Shaping a minibinder against a DUF4097 beta strand repeat protein

A lone leucine stands on a loop in a binding site rich in glycine, serine and threonine. The site belongs to a DUF4097 family beta strand repeat protein from a Nocardioidaceae bacterium, and the binder facing it is a helical minibinder of 93 residues. All structures and binding effects here come from computer prediction, not from laboratory measurement.

Target sequence, possibly a single domain: MHEFDTPGPVRLRIKAQSGDIDVMAVDASTTSVDVQPGAGDAARELAEQTTVEQRGDDIVVLVPRRSGSFFRRMPSLDISVRVPIDSSIDAELNAGDLVSSGSLAAVRVKTGSGDIRLDTVTESTDVATGSGDVSVRDSRGSTRLSTGSGDIGLQSAGGRAALSTGSGDVRVRAAAGSVDIKTGSGDVQVDDAYAGVSIKSGSGDQQVGRAVRGRVDCQTASGDVHVGIAEGTAAWLDVHSLTGTVSSQLGETGPPSEGEETVEVRANTVNGDITVVRA

Starting binder: SRRRELIQKIINTLKRIRDLLKKRPNDPKIKFNFFVAAEMYLLELEFFDPDLHEKMKKFKEEVEEIYKDPNPDIDKVIEKISKFIELLEKEIQ

Modelled complex:
Amino acid sequence: MHEFDTPGPVRLRIKAQSGDIDVMAVDASTTSVDVQPGAGDAARELAEQTTVEQRGDDIVVLVPRRSGSFFRRMPSLDISVRVPIDSSIDAELNAGDLVSSGSLAAVRVKTGSGDIRLDTVTESTDVATGSGDVSVRDSRGSTRLSTGSGDIGLQSAGGRAALSTGSGDVRVRAAAGSVDIKTGSGDVQVDDAYAGVSIKSGSGDQQVGRAVRGRVDCQTASGDVHVGIAEGTAAWLDVHSLTGTVSSQLGETGPPSEGEETVEVRANTVNGDITVVRA
Amino acid sequence: SRRRELIQKIINTLKRIRDLLKKRPNDPKIKFNFFVAAEMYLLELEFFDPDLHEKMKKFKEEVEEIYKDPNPDIDKVIEKISKFIELLEKEIQ
Repeated sequence: MHEFDTPGPVRLRIKAQSGDIDVMAVDASTTSVDVQPGAGDAARELAEQTTVEQRGDDIVVLVPRRSGSFFRRMPSLDISVRVPIDSSIDAELNAGDLVSSGSLAAVRVKTGSGDIRLDTVTESTDVATGSGDVSVRDSRGSTRLSTGSGDIGLQSAGGRAALSTGSGDVRVRAAAGSVDIKTGSGDVQVDDAYAGVSIKSGSGDQQVGRAVRGRVDCQTASGDVHVGIAEGTAAWLDVHSLTGTVSSQLGETGPPSEGEETVEVRANTVNGDITVVRA
Repeated sequence: SRRRELIQKIINTLKRIRDLLKKRPNDPKIKFNFFVAAEMYLLELEFFDPDLHEKMKKFKEEVEEIYKDPNPDIDKVIEKISKFIELLEKEIQ
């Protein structure tokens, strides 16, 4: 257990080859770091060799690198951190999960394998994993989430968001800012969109539940596209399917009234159906 | 395998586009859908098969070059599509 006097937010910097990390943003003027070994002497030795120190406003946790791939087993560490509210994280892992709770200002996480789960991030979120799921509850600033293999979930995006996965599903529940989503293979769902949405996929279905404002651009080679348009919103449609059907519930609405919200929908699929509805 | 399934999807789509080009060689919707398919499958291949991604990118560029002519030679487009289908079929043998 390491404790530091930190009357204001800190920048938590973690570099580890392996380990599971739990970060709690709490209403306190102290920072604590607890490094617990998993089973075995190798994990105990790694925990003992881990340095934890304060360098100004930075709290630095360095787990030394170990070489070797015998049975591909790495010693495991459990790293529990409590930081002041609105602290930031900069973490690099080769393997392991990272979970945070409470309000953080900026979060940058990069891991080779492992799941990343974040709660509230007020300024910026930048998460990349090679293999594993990424989920963020409330990203109020800019958002960039990527995984090679795994799902991406984002409940609330306050600013611009860019989400990318090679293989896996992407879900955004509410987007106040523009959203750019790319997946090689997987389904995409955006529930409520209040700004522009761009979705591109090779394979998989795309759904925008309710578009209120801005441009919706949905493109896939194989998959169905479903776009809901908010009631009372004027819509301009440019939708095409090569082999499937295009179905629109929208009647002709005439020119927008003064102050009426407008949505432009561009949707293309080569193999699949396109459905546009009032939502 | 996921790679085999992807390659088969690309083959089927290209065969369909080729058949439509033979029936309606000057239909701009067929040209448009060819490039949508090419761009979206390139996105998928980027994650799964970088070597095939590069080959498909070159194939797409060759077809783009033919369509730069105001009177494009559609028989050449069909020939390029057929050759790329053959390449893909070898990949899943």

At the outset, the binder's second helix lies across the target's strands and loops, from Phe32 beside target Asn268 to Phe48 beside target Ser167. The first helix adds hydrogen bonds and meets that leucine, target Leu242. Each design makes substitutions in the working design, meaning the best so far, and is compared with it.

1. Q: Does predicted binding get worse or better with p.Phe32Arg + p.Asn33Tyr? A: Far better, and this becomes the working design. On the second helix, Phe32 rests against target Asn268, whereas arginine forms a salt bridge with target Asp238 and both hydrogen-bonds to and lies against His240. Asn33 meets only target Leu242; tyrosine also covers His240 and Ser241 and bonds to the Ser241 backbone. Binder Phe48 loses its contact. Engaging the His240 strand probably explains the gain, though neither substitution can claim it alone.

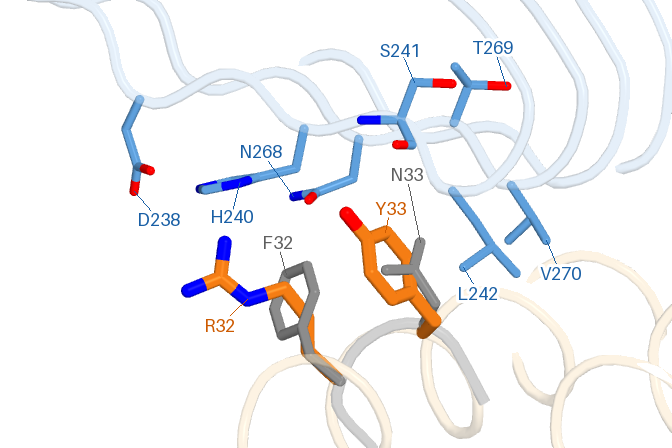
Substitutions p.Phe32Arg + p.Asn33Tyr beside target Asp238, His240, Ser241 and Leu242, with old side chains gray, new ones orange and target residues blue. In every panel, a dashed line is a polar contact in that particular model; the discussion ignores those that don't recur across predictions.

2. Q: If the working design acquires p.Met40Trp, which way does modelled binding move? A: Sharply downward, so methionine stays. Midway along the second helix, Met40 nestles against target Lys200, Ser201, Gln219, Thr220 and Ala221. With tryptophan, the prediction finds no reliable placement for the binder. A rigid double ring is presumably too bulky where a flexible chain fits.

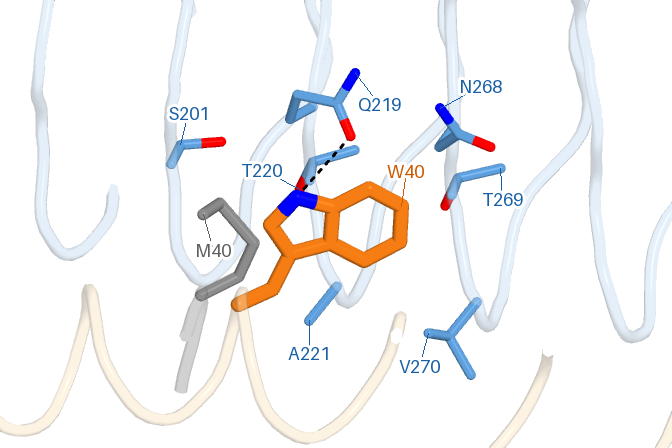
Substitution p.Met40Trp with target Ser201, Gln219, Thr220 and Ala221.

3. Q: Does the p.Lys29Glu variant lose predicted affinity? A: No, it gains affinity and is carried forward. Lys29, early in the second helix, has no lasting contact, and glutamate only grazes target His240, while binder Arg16 leaves target Thr243. These contacts hardly explain the gain. A negative charge may simply sit better near target His240 and binder Arg32.

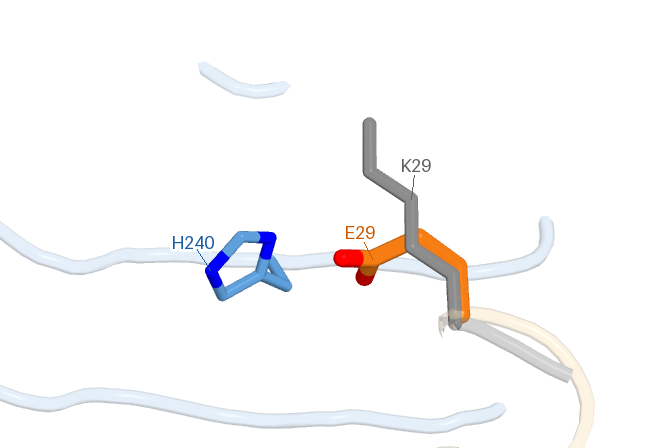
Substitution p.Lys29Glu beside target His240.

4. Q: Gain, loss or no change from p.Tyr33His + p.Leu42Met? A: A predicted gain, and both are kept. Histidine preserves the tyrosine's packing on target His240, Ser241 and Leu242 and adds Val270. It exchanges the Ser241 hydrogen bond for bonds to the backbones of His240 and Thr269, plausibly because its compact ring can both donate and accept. Binder Arg16 returns to Thr243, and Glu29 settles against His240. Neither side chain at position 42 holds a target contact, so histidine is the likelier cause, though it is not isolated here.

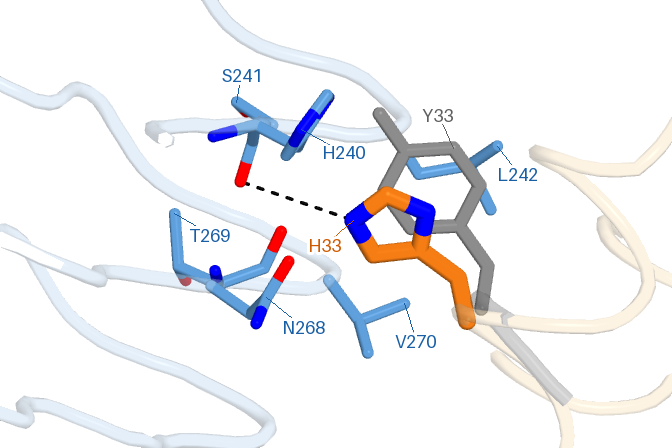
Substitution p.Tyr33His among target His240, Ser241, Leu242, Thr269 and Val270.

5. Q: Does p.Lys9Ser + p.Thr13Tyr reduce the binder's expected affinity? A: Yes, it does, and the pair is dropped. On the first helix, Lys9 and Thr13 hydrogen-bond to target Ser203 and Asn271 respectively. The variant docks differently, with serine bonding to target Asp115 and Arg117 and tyrosine leaning on Val99. The original polar pair may help hold the binder at its site.

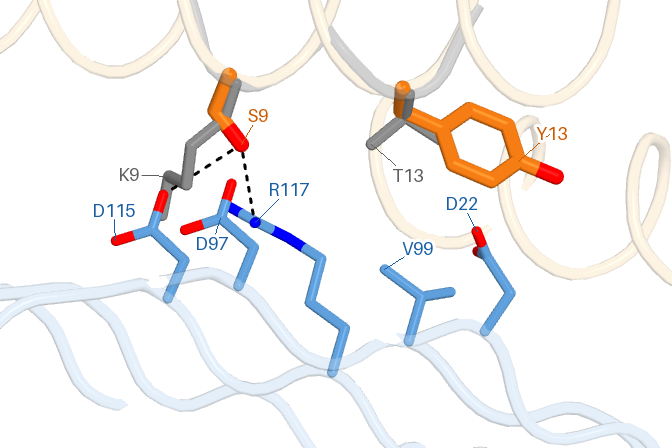
Substitutions p.Lys9Ser + p.Thr13Tyr near target Val99, Asp115 and Arg117, with the old binder laid onto the new pose.

6. Q: Is p.Asp19Glu + p.Ile30Val likely to harm binding? A: No, it is predicted to be about neutral, and the working design stands. Position 19 on the first helix and position 30 on the second make no sustained target contact before or after, and both substitutions are conservative. Binder Arg16 loses target Thr243, while Arg32 moves away from the like charge of target Arg266, with little net effect.

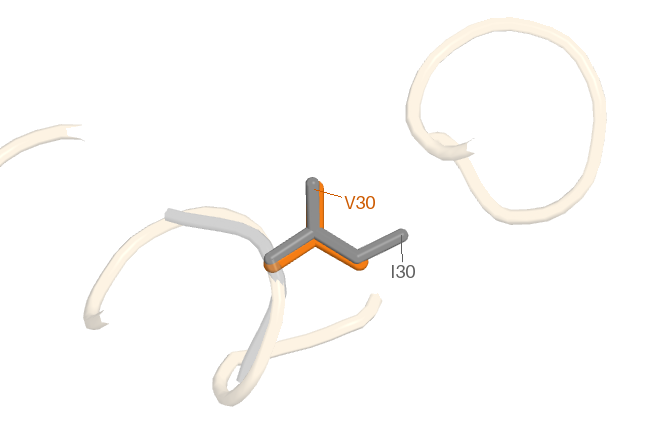
Substitution p.Ile30Val, with no target residue close enough to draw.

7. Q: Is binding expected to be worse or better with p.Glu29Asp + p.Leu43Ala? A: Far worse, so neither is kept. Glu29 by now hydrogen-bonds to and rests on target His240, but the shorter aspartate only brushes His240 and Leu242. Leu43, on the second helix, covers target Lys182, Thr183, Lys200 and Ser201, none of which alanine holds. The binder also shifts. Shortening side chains at separate anchor points probably loosens the helix, though their shares are unclear.

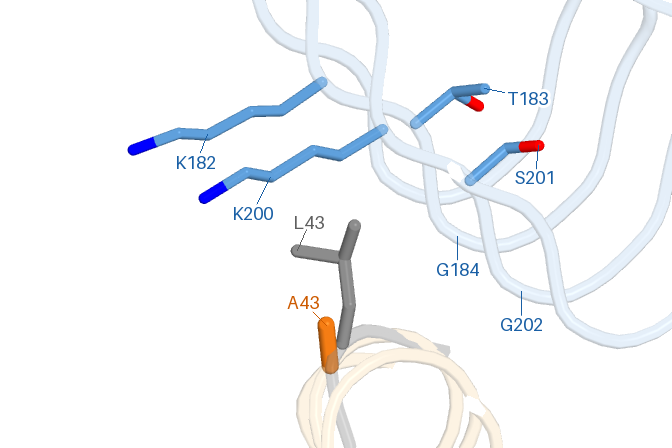
Substitution p.Leu43Ala facing target Lys182, Thr183, Lys200 and Ser201.

8. Q: Suppose the working design takes on p.Arg2Met + p.Phe47Tyr: where does predicted binding go? A: It stays roughly flat, and the pair is not adopted. Arg2, at the start of the first helix, now only skims target Ser167, and methionine gives that up. Late in the second helix, Phe47 lies on target Thr165, Gly166 and Gly184, while tyrosine lies on Gly148, Ser149, Gly166 and Ser167. Glycine leaves the backbone exposed, which may suit either flat ring.

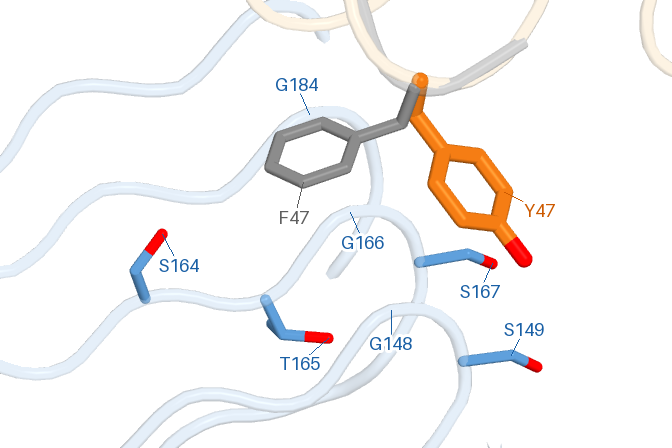
Substitution p.Phe47Tyr over target Gly148, Ser149, Thr165, Gly166, Ser167 and Gly184.

9. Q: Does the p.His33Val variant lose modelled affinity? A: Yes, a great deal, so histidine remains. Valine still meets target Leu242 and Val270, but it loses the packing on His240 and Ser241 and cannot supply histidine's hydrogen bonds. Binder Glu29 stops packing on His240, and Val36 leaves Val270. Binder Arg32 gains a salt bridge to Asp238 and bonds to His240 and Asn268, without making up the difference. Hydrophobic contact alone appears insufficient at position 33.

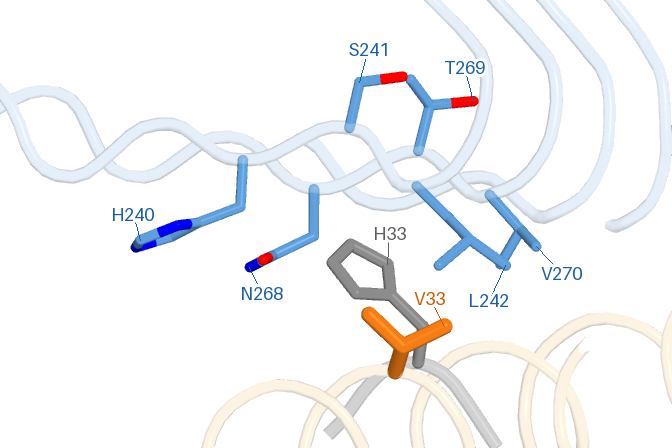
Substitution p.His33Val among target His240, Ser241, Leu242, Thr269 and Val270.

10. Q: Does p.Leu6Ala + p.Arg32Asn bring gain, loss or no change? A: A computed loss, and the pair is set aside. Position 6, on the first helix, stays clear of the target either way. Arg32 lies against target His240, albeit near the positive Arg266, whereas asparagine holds no contact. Binder His33, Leu43 and Glu44 also lose some packing. Arginine's reach may outweigh the repulsion, although losing Leu6 could affect the binder's own fold.

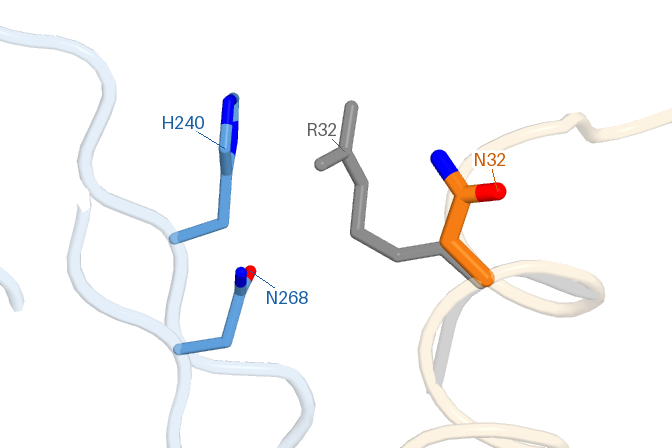
Substitution p.Arg32Asn near target His240 and Asn268.

11. Q: Does p.Leu43Gly lower predicted affinity for the target? A: Yes, it lowers it, and leucine is retained. Glycine, like alanine in design 7, loses the contacts with target Lys182, Thr183, Lys200 and Ser201. This time the substitution stands alone, so position 43 matters in itself. Leucine probably works by covering the hydrocarbon portions of the lysines, and glycine may also weaken the helix.

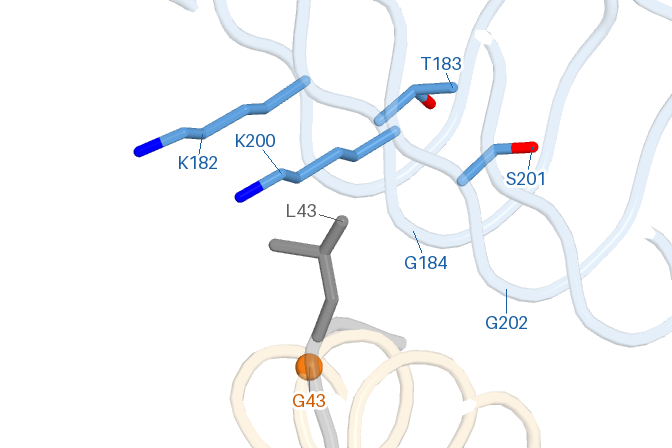
Substitution p.Leu43Gly facing target Lys182, Thr183, Lys200 and Ser201.

12. Q: Is p.Arg32Gln + p.His33Tyr likely to be harmful to binding? A: Yes, it is predicted to be harmful and is discarded. Glutamine hydrogen-bonds to target Asn268 but abandons arginine's packing on His240. Tyrosine recovers its Ser241 backbone bond while giving up histidine's backbone bonds and Val270 contact. Binder Glu29 also stops packing on His240, among other small shifts. A looser hold around His240 is a plausible cause, consistent with design 4.

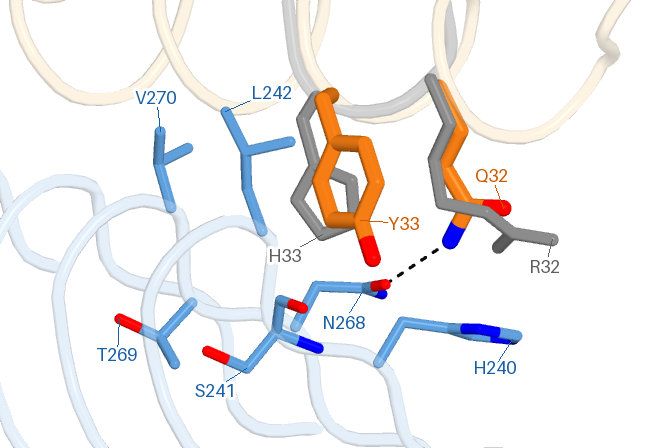
Substitutions p.Arg32Gln + p.His33Tyr beside target His240, Ser241, Asn268 and Val270.

13. Q: Does computed binding get worse or better with p.His33Trp + p.Phe47Ala? A: Worse, so the working design is unchanged. Tryptophan packs broadly, adding target Asn268 to histidine's partners, but makes no backbone hydrogen bonds, and binder Glu29 lets go of His240. Alanine keeps target Gly166 but loses Thr165 and Gly184. Either the missing bonds or the missing ring at position 47 could account for the decline.

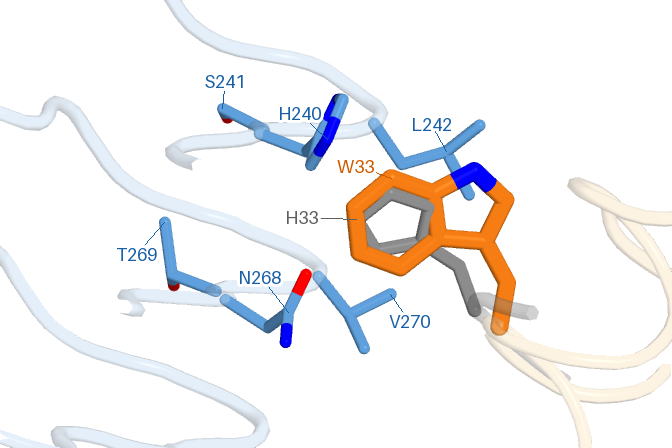
Substitution p.His33Trp among target His240, Ser241, Leu242, Asn268 and Val270.

14. Q: If p.Val36Glu + p.Met40Gly enters the working design, which way is binding expected to move? A: Steeply downward, and neither is carried forward. Val36, a helical turn beyond His33, sits against target Asn268 and Val270; glutamate touches and hydrogen-bonds to Asn268 but loses Val270. Glycine replaces methionine's broad packing with a faint touch on target Ser201 and Gly202. Binder Arg32 gains a bond to His240 as His33 loses its own. Stripping nonpolar packing from the middle of the interface is the likely cost.

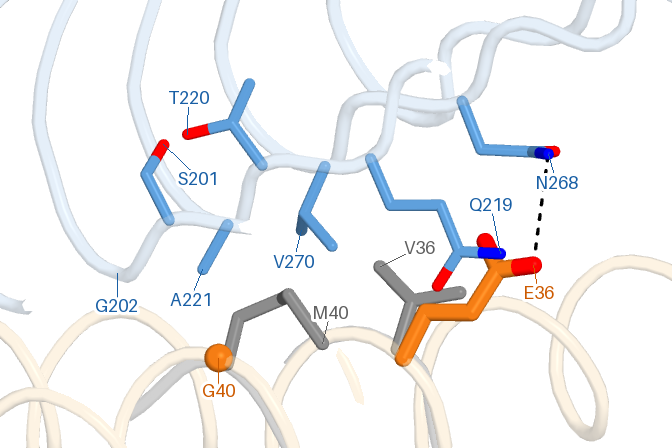
Substitutions p.Val36Glu + p.Met40Gly near target Ser201, Gly202, Gln219, Ala221, Asn268 and Val270.

15. Q: Does the p.Val36Ala variant lose predicted affinity? A: Yes, the loss is large, and valine stays. Alanine scarcely reaches target Asn268 and, like glutamate, misses Val270. Binder Glu29 loses its packing on His240, and His33 again loses its bond to that residue's backbone. Valine's branched side chain thus appears both to fill a space and to steady its neighbors.

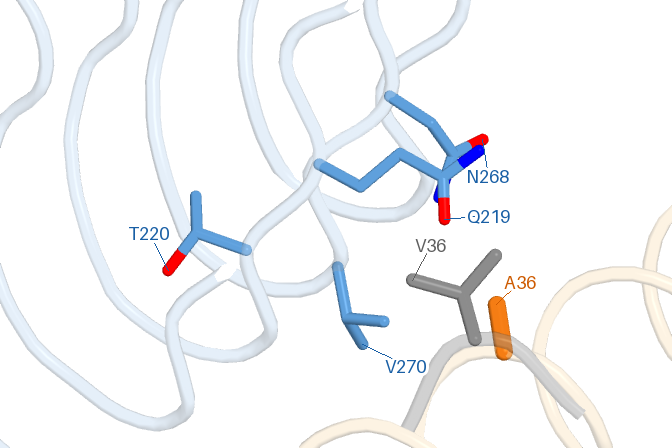
Substitution p.Val36Ala beside target Asn268 and Val270.

The best overall is design 4, which differs from the start by p.Lys29Glu + p.Phe32Arg + p.Asn33His + p.Leu42Met. It is predicted to bind far better than the starting binder, with a confidently modelled interface.

Final binder: SRRRELIQKIINTLKRIRDLLKKRPNDPEIKRHFFVAAEMYMLELEFFDPDLHEKMKKFKEEVEEIYKDPNPDIDKVIEKISKFIELLEKEIQ

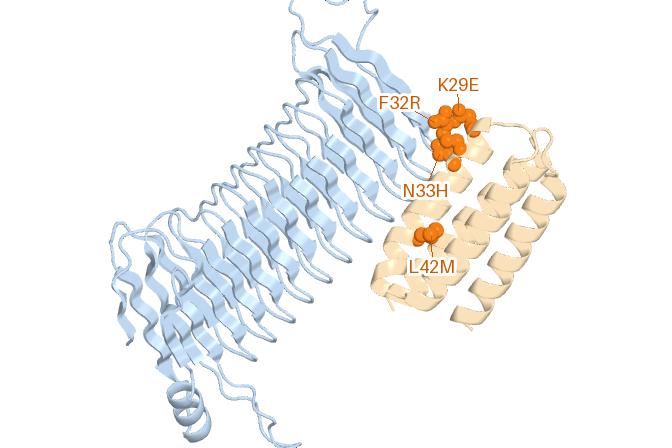
The whole final complex, with the target pale blue, the binder pale orange and side chains that differ from the start as orange spheres.

For this target, the predictions favor a helix with polar contacts around target His240 and closely fitted nonpolar side chains along its middle. Around His240, they prefer glutamate at binder position 29, a long arginine at 32 and, at 33, a histidine that bonds to the target backbone. The middle calls for Val36 against target Val270, flexible Met40 against Gln219 to Ala221, and Leu43 over Lys182 and Lys200. At 47, either phenylalanine or tyrosine appears to suit the glycine-rich loops.

The favored model also keeps hydrogen bonds from binder Lys9 and Glu44 to target Ser203, from Thr13 to Asn271 and from Tyr41 to Ser222, although none is tested singly. The predictions argue against shrinking positions 36 or 43, putting tryptophan at 40 or valine at 33, and replacing Lys9 and Thr13 together. Conservative substitutions away from the interface are expected to change little.